# Supplementary note: sequential redesign of a helical minibinder against an antibiotic biosynthesis monooxygenase

## The target and the starting design

The target was an antibiotic biosynthesis monooxygenase, and the sequence used may be a single domain of it. The binder was a 70-residue minibinder. In each round, mutations were made to the running best, meaning the best design up to that point. All structures here are models, and every verdict on binding comes from a computed prediction about the interface, not from a measurement.

Target sequence: MIDRTWHGWTTPANADEYERLLRAEILPSFADADNDGYRGARLLRREAGGDDEEVEFVTILRFDSTESVKAFAGEEYREAHVPPAAREVLERHDDRARHYEVREEREYPADGS

Starting binder sequence: QKLSYEELRAQAKQYAREQGLSSDSQEEVAELIAAAFQMMGPNDETMRKIMPHIVERARERERERERERQ

The starting design sat mainly on helices 2 and 3. From helix 2, binder M39 and M40 covered a greasy patch of the target that included W6, L22, I26 and F30, while L32 and A36 lay along the target helix carrying L21, E25 and I26. The loop after helix 2 placed P42 and N43 against target A71, F72 and A73. Helix 3 followed with T46, K49, I50, H53 and I54 near target N35 to S29, and ended with R57 and R61 close to the acidic residues D32 and E25. Helix 1 contributed little beyond Y5 on target P83.

## Round 1: N43K, T46M and I50Q

This round combined N43K in the loop with T46M and I50Q on helix 3. Predicted affinity went down, and the starting design was kept. Binder N43 had hydrogen-bonded to the backbone of target A71 and F72, T46 had bonded to N35 and the same stretch of backbone, and I50 had rested on S29 and F30. The variant could not be placed reliably, so its new contacts are unknown. One plausible reason is that methionine cannot replace the hydrogen bonds of T46, but the three mutations were not separated.

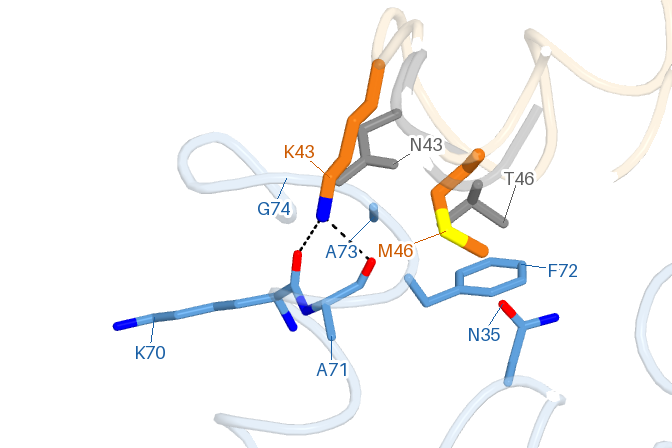
Close-up of N43K and T46M near target residues N35, A71, F72 and A73, with the old side chains in gray, the new ones in orange and the target's residues in blue. These views use one predicted model apiece and draw its polar contacts as dashes; the text goes by what most predictions agree on, which may be fewer bonds.

## Round 2: L32N, I50N and I54T

Here three greasy side chains became polar: L32N on helix 2, and I50N and I54T on helix 3. Predicted binding strength seemed lower than for the running best, which stayed unchanged. Binder L32 had covered target L21 and E25, I50 had touched S29 and F30, and I54 had touched S29. The model again gave no dependable placement. The loss of nonpolar surface facing L21 and F30 may have contributed, though no single mutation can be blamed.

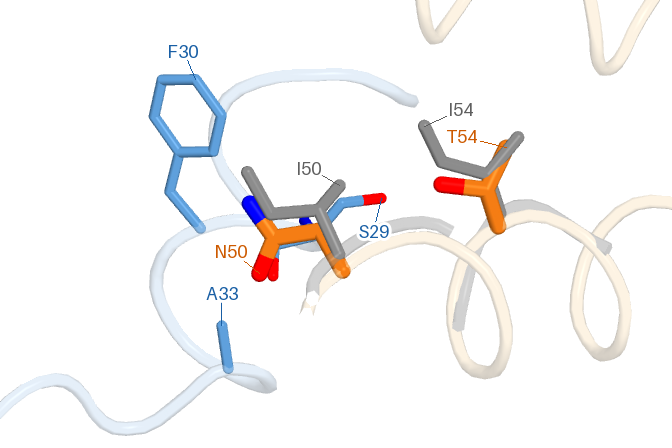
Close-up of I50N and I54T near target residues S29, F30 and A33, with the variant laid onto the earlier design's pose.

## Round 3: N43R

N43R was tested alone in the loop. It merited a look because it was predicted to impair binding to the target, and N43 was retained. The asparagine had joined target F72 backbone to backbone, bonded through its side chain to the backbone of A71, and rested on A73. No reliable arrangement was modelled for the arginine. Its greater bulk and charge probably suited this tight spot poorly.

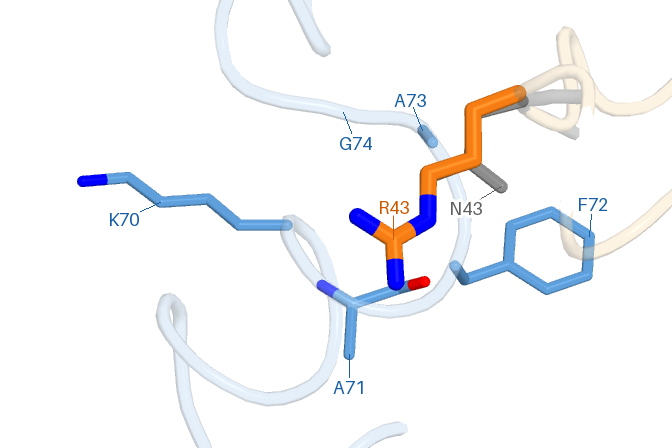
Close-up of N43R near target residues K70, A71, F72, A73 and G74.

## Round 4: M39E, M40T and T46H

M39E and M40T changed neighboring methionines on helix 2, and T46H changed the start of helix 3. Predicted affinity fell, so the running best was not replaced. Binder M39 had nestled among target W6, Y18, L22 and I26, and M40 had covered I26, L27, F30, T59 and L61. The variant's own contacts could not be trusted. A negative charge at position 39 would be expected to sit badly among such nonpolar neighbors, but the share of each mutation is unknown.

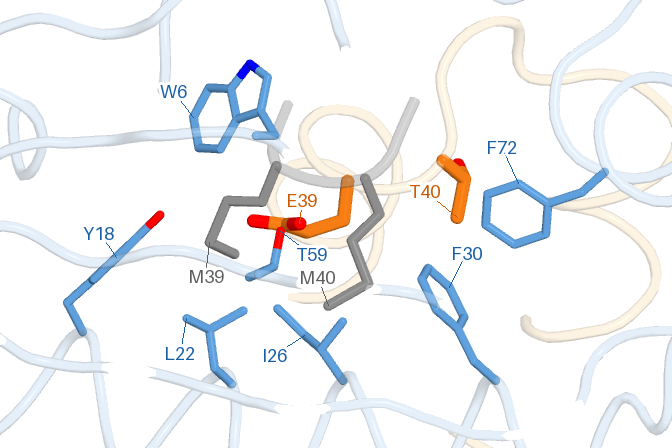
Close-up of M40T and M39E near target residues W6, Y18, L22, I26, F30 and T59, with the variant laid onto the earlier design's pose.

## Round 5: G41E, K49Y and I54Y

G41E altered the loop, while K49Y and I54Y put two aromatic side chains on helix 3. The predicted binding strength seemed lower than that of the running best, which went forward as before. Binder G41 had only grazed target R4, F72 and A73, K49 had leaned on A33, and I54 had leaned on S29. All three replacements are larger than the originals, so crowding is a possible cause. With no firm pose, the contacts cannot settle the matter.

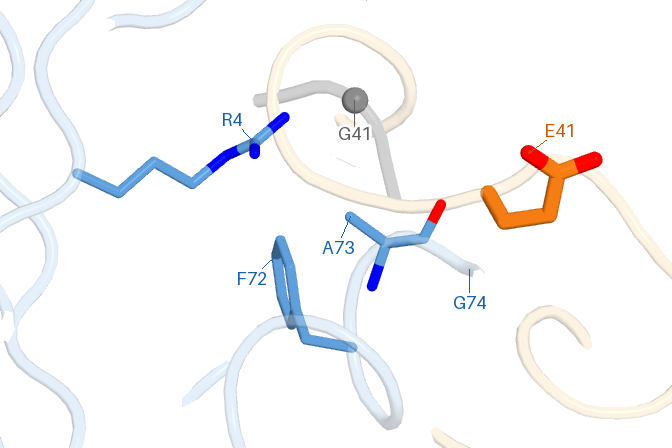
Close-up of G41E near target residues R4, F72, A73 and G74, with the variant laid onto the earlier design's pose.

## Round 6: M40Q

M40Q was a single mutation near the end of helix 2. It deserved attention because it was predicted to improve binding to the target by a large margin, and it became the running best. The methionine had covered nonpolar residues and bonded to target R4 only through its backbone. The glutamine still lay against F30 and L61, and its side chain added hydrogen bonds to R4 and T59, including their backbone. The likely reason is polarity: glutamine can satisfy polar groups that methionine cannot. Binder R57 lost its contacts with P28 and S29, evidently at no great cost.

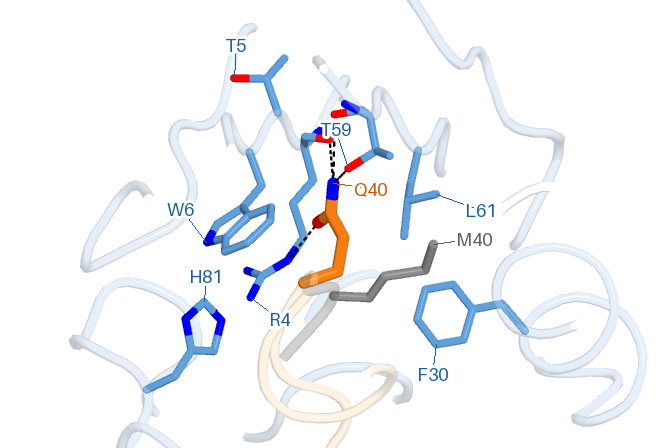
Close-up of M40Q near target residues R4, W6, F30, T59, L61 and H81.

## Round 7: A34V, F37P and Q40M

All three mutations fell on helix 2: A34V, F37P and Q40M, the last undoing the previous change. Predicted affinity dropped sharply, and Q40 stayed. Binder A34 had no steady contact with the target, F37 had rested on H81 and V82, and Q40 had held its hydrogen bonds to R4 and T59. No trustworthy pose emerged. Losing the glutamine's polar side chain probably hurt, but F37P may have done so too.

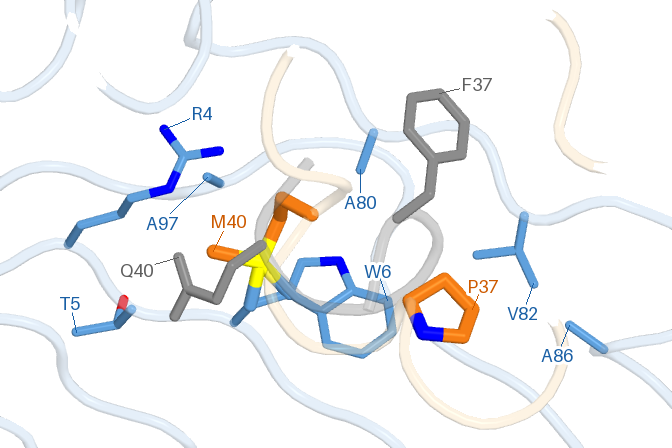
Close-up of Q40M and F37P near target residues R4, T5, W6, V82 and A97.

## Round 8: E31K, Q40M and H53Y

E31K and Q40M changed helix 2, and H53Y changed helix 3. Predicted binding strength seemed lower than for the running best, which was kept. There were gains: K31 formed a salt bridge with target E17, and Y53 spread over S29, D32 and A33. Against that, M40 kept only F30 and F72, and neighboring M39 lost W6, L22 and I26. The missing hydrogen bonds at position 40 offer a reasonable explanation, though not an isolated one.

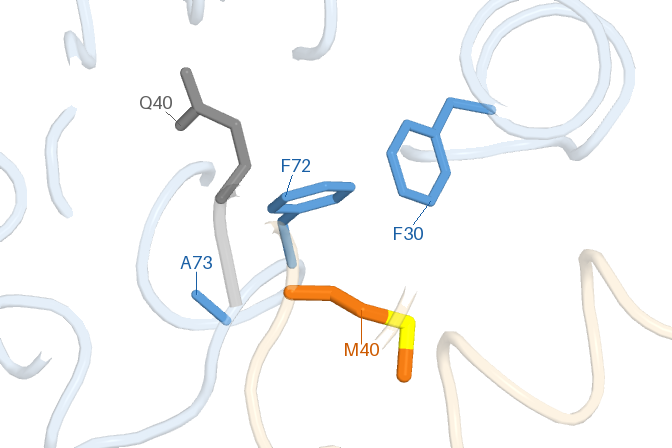
Close-up of Q40M near target residues F30, F72 and A73, with the old binder laid onto the new pose.

## Round 9: H53Y

H53Y was now tried alone on helix 3. It was worth a look, although it was predicted not to move binding to the target, and histidine was retained. Both side chains rested on target D32. Elsewhere, binder G41 lost a backbone hydrogen bond to H81 and I50 lost its contact with F30. The shared contact with D32 may explain why so little changed.

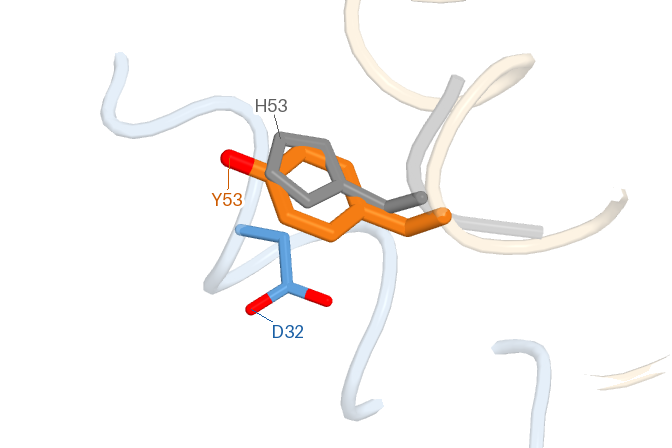
Close-up of H53Y near target residue D32.

## Round 10: F37P

F37P was also tested by itself, on helix 2. Predicted affinity declined, and F37 remained. The phenylalanine had touched target H81 and V82, whereas the proline touched P83. Nearby, Q38 lost W6, and M39 lost F30 and T59 while gaining Y18. Proline fits poorly within a helix, so a disturbance of the neighboring residues is a plausible cause.

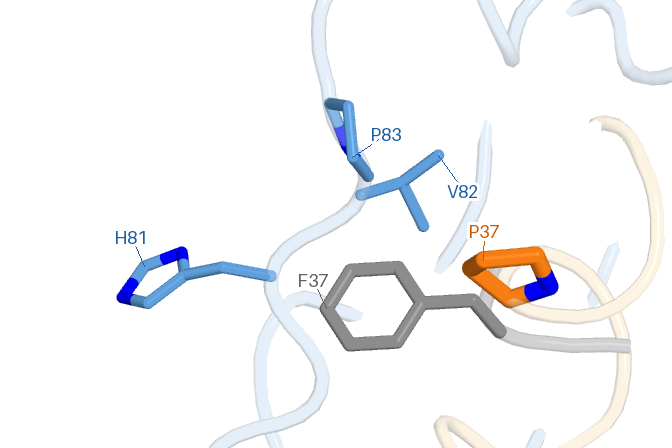
Close-up of F37P near target residues H81, V82 and P83.

## Round 11: N43S, H53Y and I54L

N43S shortened the loop side chain, while H53Y and I54L changed helix 3. Predicted binding strength seemed higher than for the running best, and all three mutations were carried forward. Binder S43 kept the backbone pairing with target F72, and its side chain bonded to that residue's backbone. Y53 reached P28 and S29 as well as D32, and L54 added E25 to S29. A small polar residue probably suits the loop, but N43S and I54L were not tested apart. H53Y alone had made little difference.

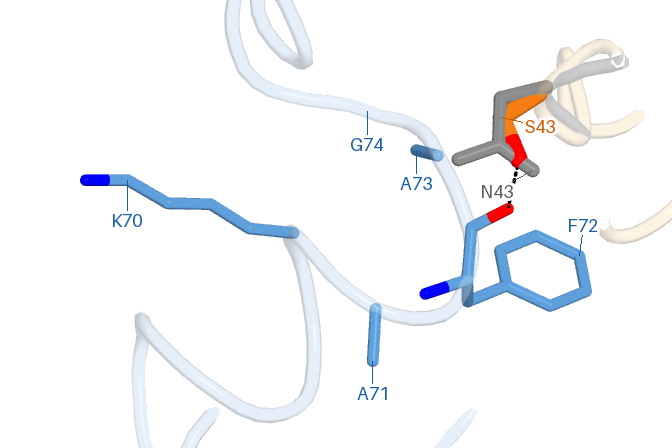
Close-up of N43S near target residues K70, A71, F72, A73 and G74.

## Round 12: F37L, Q38I and L54Y

F37L and Q38I changed helix 2, and L54Y changed helix 3. The set was notable for a predicted impairment of binding to the target, so the running best held its place. Binder Q38 had hydrogen-bonded to target H93 through its side chain and to W6 and H81 through its backbone. I38 only lay against P83 and A86. L37 scarcely reached H81, and Y54 gained a bond to S29 but lost E25. Isoleucine's inability to replace the polar contact with H93 is one likely factor among the three changes.

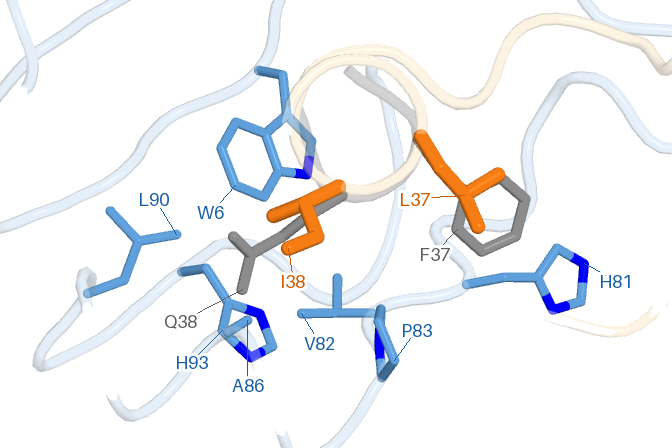
Close-up of Q38I and F37L near target residues W6, H81, P83, A86 and H93.

## Round 13: P42I, L54E and R57K

P42I altered the loop, and L54E and R57K altered helix 3. Predicted affinity fell heavily, and none of the three was adopted. Binder P42 had sat on target F30 and F72, L54 on E25 and S29, and R57 had formed a salt bridge with E25. The new pose was too uncertain to read. L54E would put a negative charge near the negative E25, which probably did not help, but its effect was not isolated.

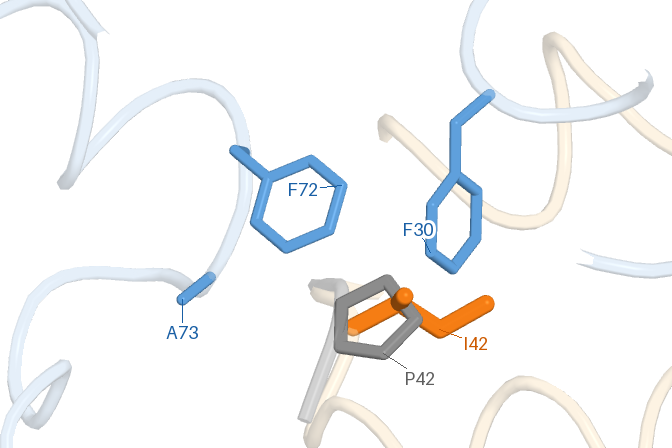
Close-up of P42I near target residues F30, F72 and A73.

## Round 14: G41Q, R57Y and R61N

G41Q changed the loop, while R57Y and R61N removed two positive charges from helix 3. Binding strength was predicted to be lower than for the running best, which continued unchanged. Binder Q41 gained a contact with target H81, and Y57 still bonded to E25. However, both salt bridges to E25 disappeared, and N61 made no steady contact. The loss of opposite charges beside E25 is a plausible cause, though G41Q cannot be excluded.

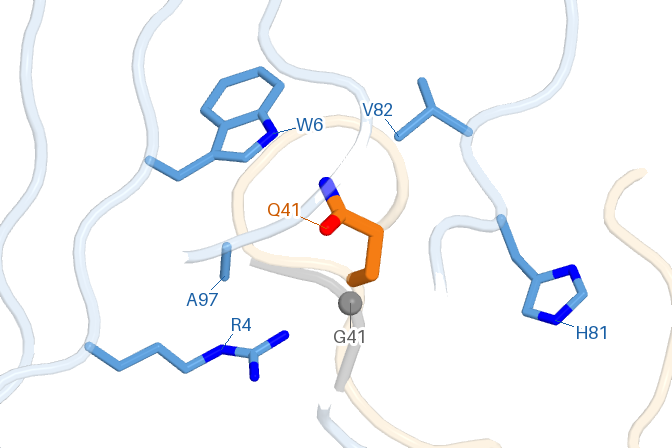
Close-up of G41Q near target residues R4, W6, H81, V82 and A97.

## Round 15: Q1S, E31K and A58F

Q1S lay at the start of the chain, E31K on helix 2 and A58F on helix 3. The combination was of interest even though it was predicted to leave binding to the target about level, and it was not adopted. Binder positions 1 and 58 had no steady contact before or after. E31 gave up a salt bridge with target R87, while K31 merely brushed E17, L21, E88 and V89. A new salt bridge between binder R9 and target E88 may have compensated.

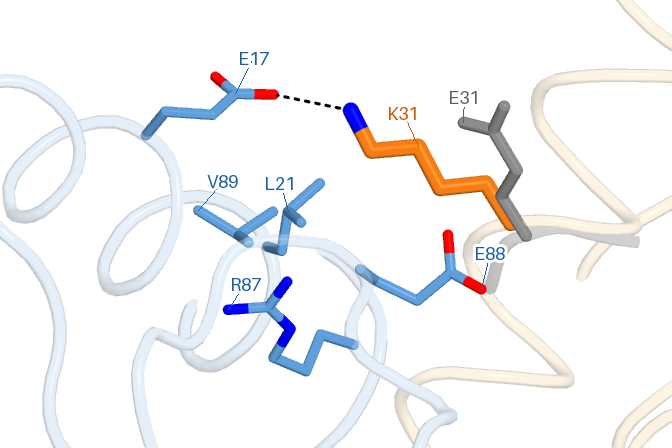
Close-up of E31K near target residues E17, L21, R87, E88 and V89.

## Round 16: Y5P, A35M and E68A

Y5P changed helix 1, A35M helix 2 and E68A the far end of helix 3. Predicted affinity rose, and the trio became part of the running best. Binder P5 kept the tyrosine's contacts with target P83 and P84, and position 68 touched nothing steadily in either form. M35 made the clearest change: alanine had barely met I26, while methionine covered Y18 and L21. Its larger nonpolar surface is a likely contributor, but it was not tested alone.

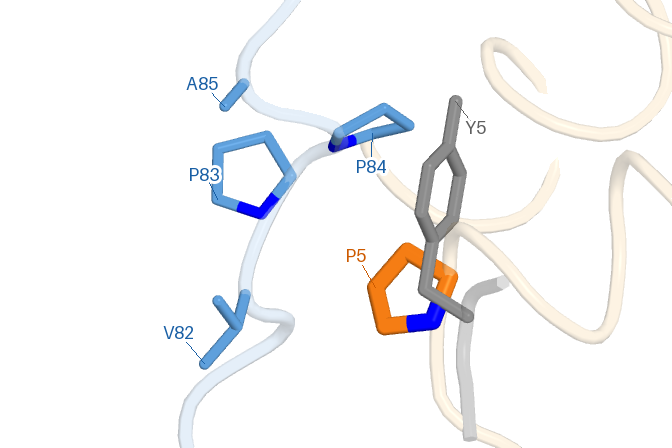
Close-up of Y5P near target residues V82, P83, P84 and A85.

## Round 17: E6D, Q40M and R57H

E6D changed helix 1, Q40M helix 2 and R57H helix 3. Predicted binding strength seemed far lower than for the running best, so Q40 and R57 were retained. Binder M40 still covered target F30, L61 and F72 but lost the side-chain hydrogen bonds to R4 and T59. H57 bonded to E25 without the former salt bridge. Reduced polar pairing at both sites is a reasonable explanation, and it cannot be divided between them.

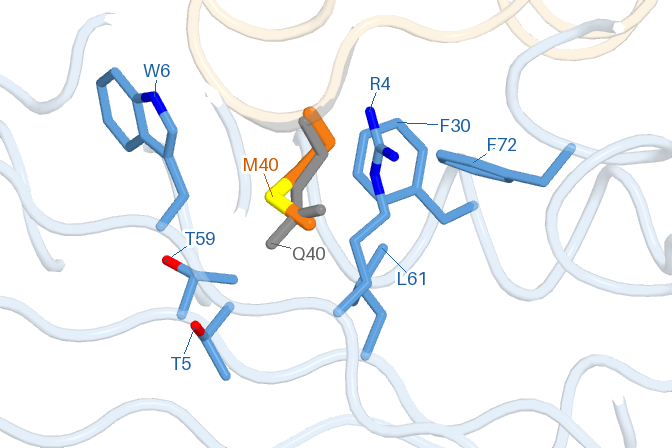
Close-up of Q40M near target residues R4, W6, F30, T59, L61 and F72.

## Round 18: K2R, F37R and A58W

K2R lay near the start of the chain, F37R on helix 2 and A58W on helix 3. The set drew interest, but it was predicted to leave binding to the target essentially unchanged, and the running best stood. Binder R2 gained a hydrogen bond to the backbone of target A73, and W58 reached E25. R37 only skimmed H81, and Q38 lost its backbone bond to W6. These gains and losses may have offset one another.

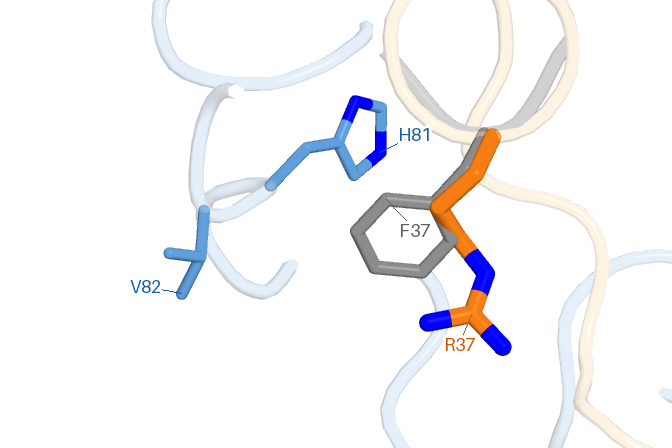
Close-up of F37R near target residues H81 and V82.

## The resulting design

The overall best was the design from round 16, which carried Y5P, A35M, M40Q, N43S, H53Y, I54L and E68A. It was predicted to bind far better than the starting design, with a confidently modelled interface. Whether it binds in reality is unknown.

Final binder sequence: QKLSPEELRAQAKQYAREQGLSSDSQEEVAELIAMAFQMQGPSDETMRKIMPYLVERARERERERERARQ

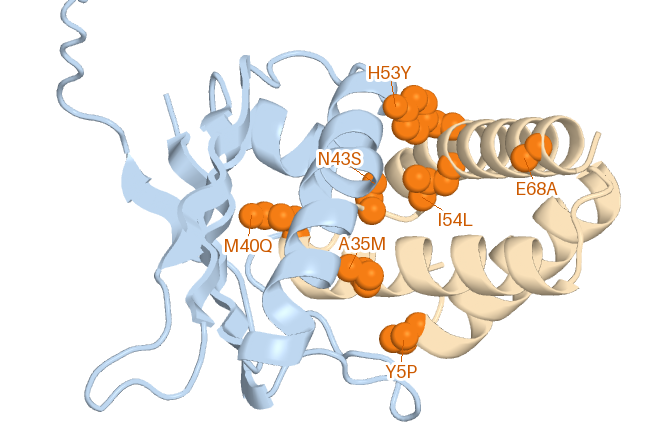
The whole final complex, with the target in pale blue, the binder in pale orange and the side chains that differ from the start shown as orange spheres.

## What this target wants from a binder

The predictions favor a polar, hydrogen-bonding side chain at binder position 40, facing target R4 and T59. This is the best-supported lesson: M40Q alone brought a large predicted gain, and every set that restored methionine was predicted to do worse. M40T also sat in a losing set, so polarity alone may not be enough, and glutamine's length may matter.

Around that position, the models favor nonpolar side chains. Binder L32, M35, A36 and M39 cover target Y18, L21, L22, I26 and F30, and P42 rests on F30 and F72. Polar or charged replacements at 32 and 39 appeared only in losing sets, as did isoleucine at 42. Q38 is best left polar, although its one replacement was also tested in company.

In the loop, position 43 seems to want something small and polar beside F72 and A73. Arginine alone was predicted to be worse, lysine was in a losing set, and serine was in a winning one. T46, which bonds to N35 and nearby backbone, fared poorly in both sets that changed it.

On helix 3, leucine at 54 belonged to a winning set, while threonine, tyrosine and glutamate there belonged to losing ones. Position 53 accepted tyrosine with little change. Arginine at 57 and 61 pairs with the acidic E25, and sets that replaced either were predicted to be worse.

The advice is to avoid proline at 37, bulk or charge at 43, and loss of the polar side chain at 40. Position 58, at the edge of the contact, offered no clear gain even with large aromatic side chains. Where mutations were tested only together, these preferences are leads to test one at a time.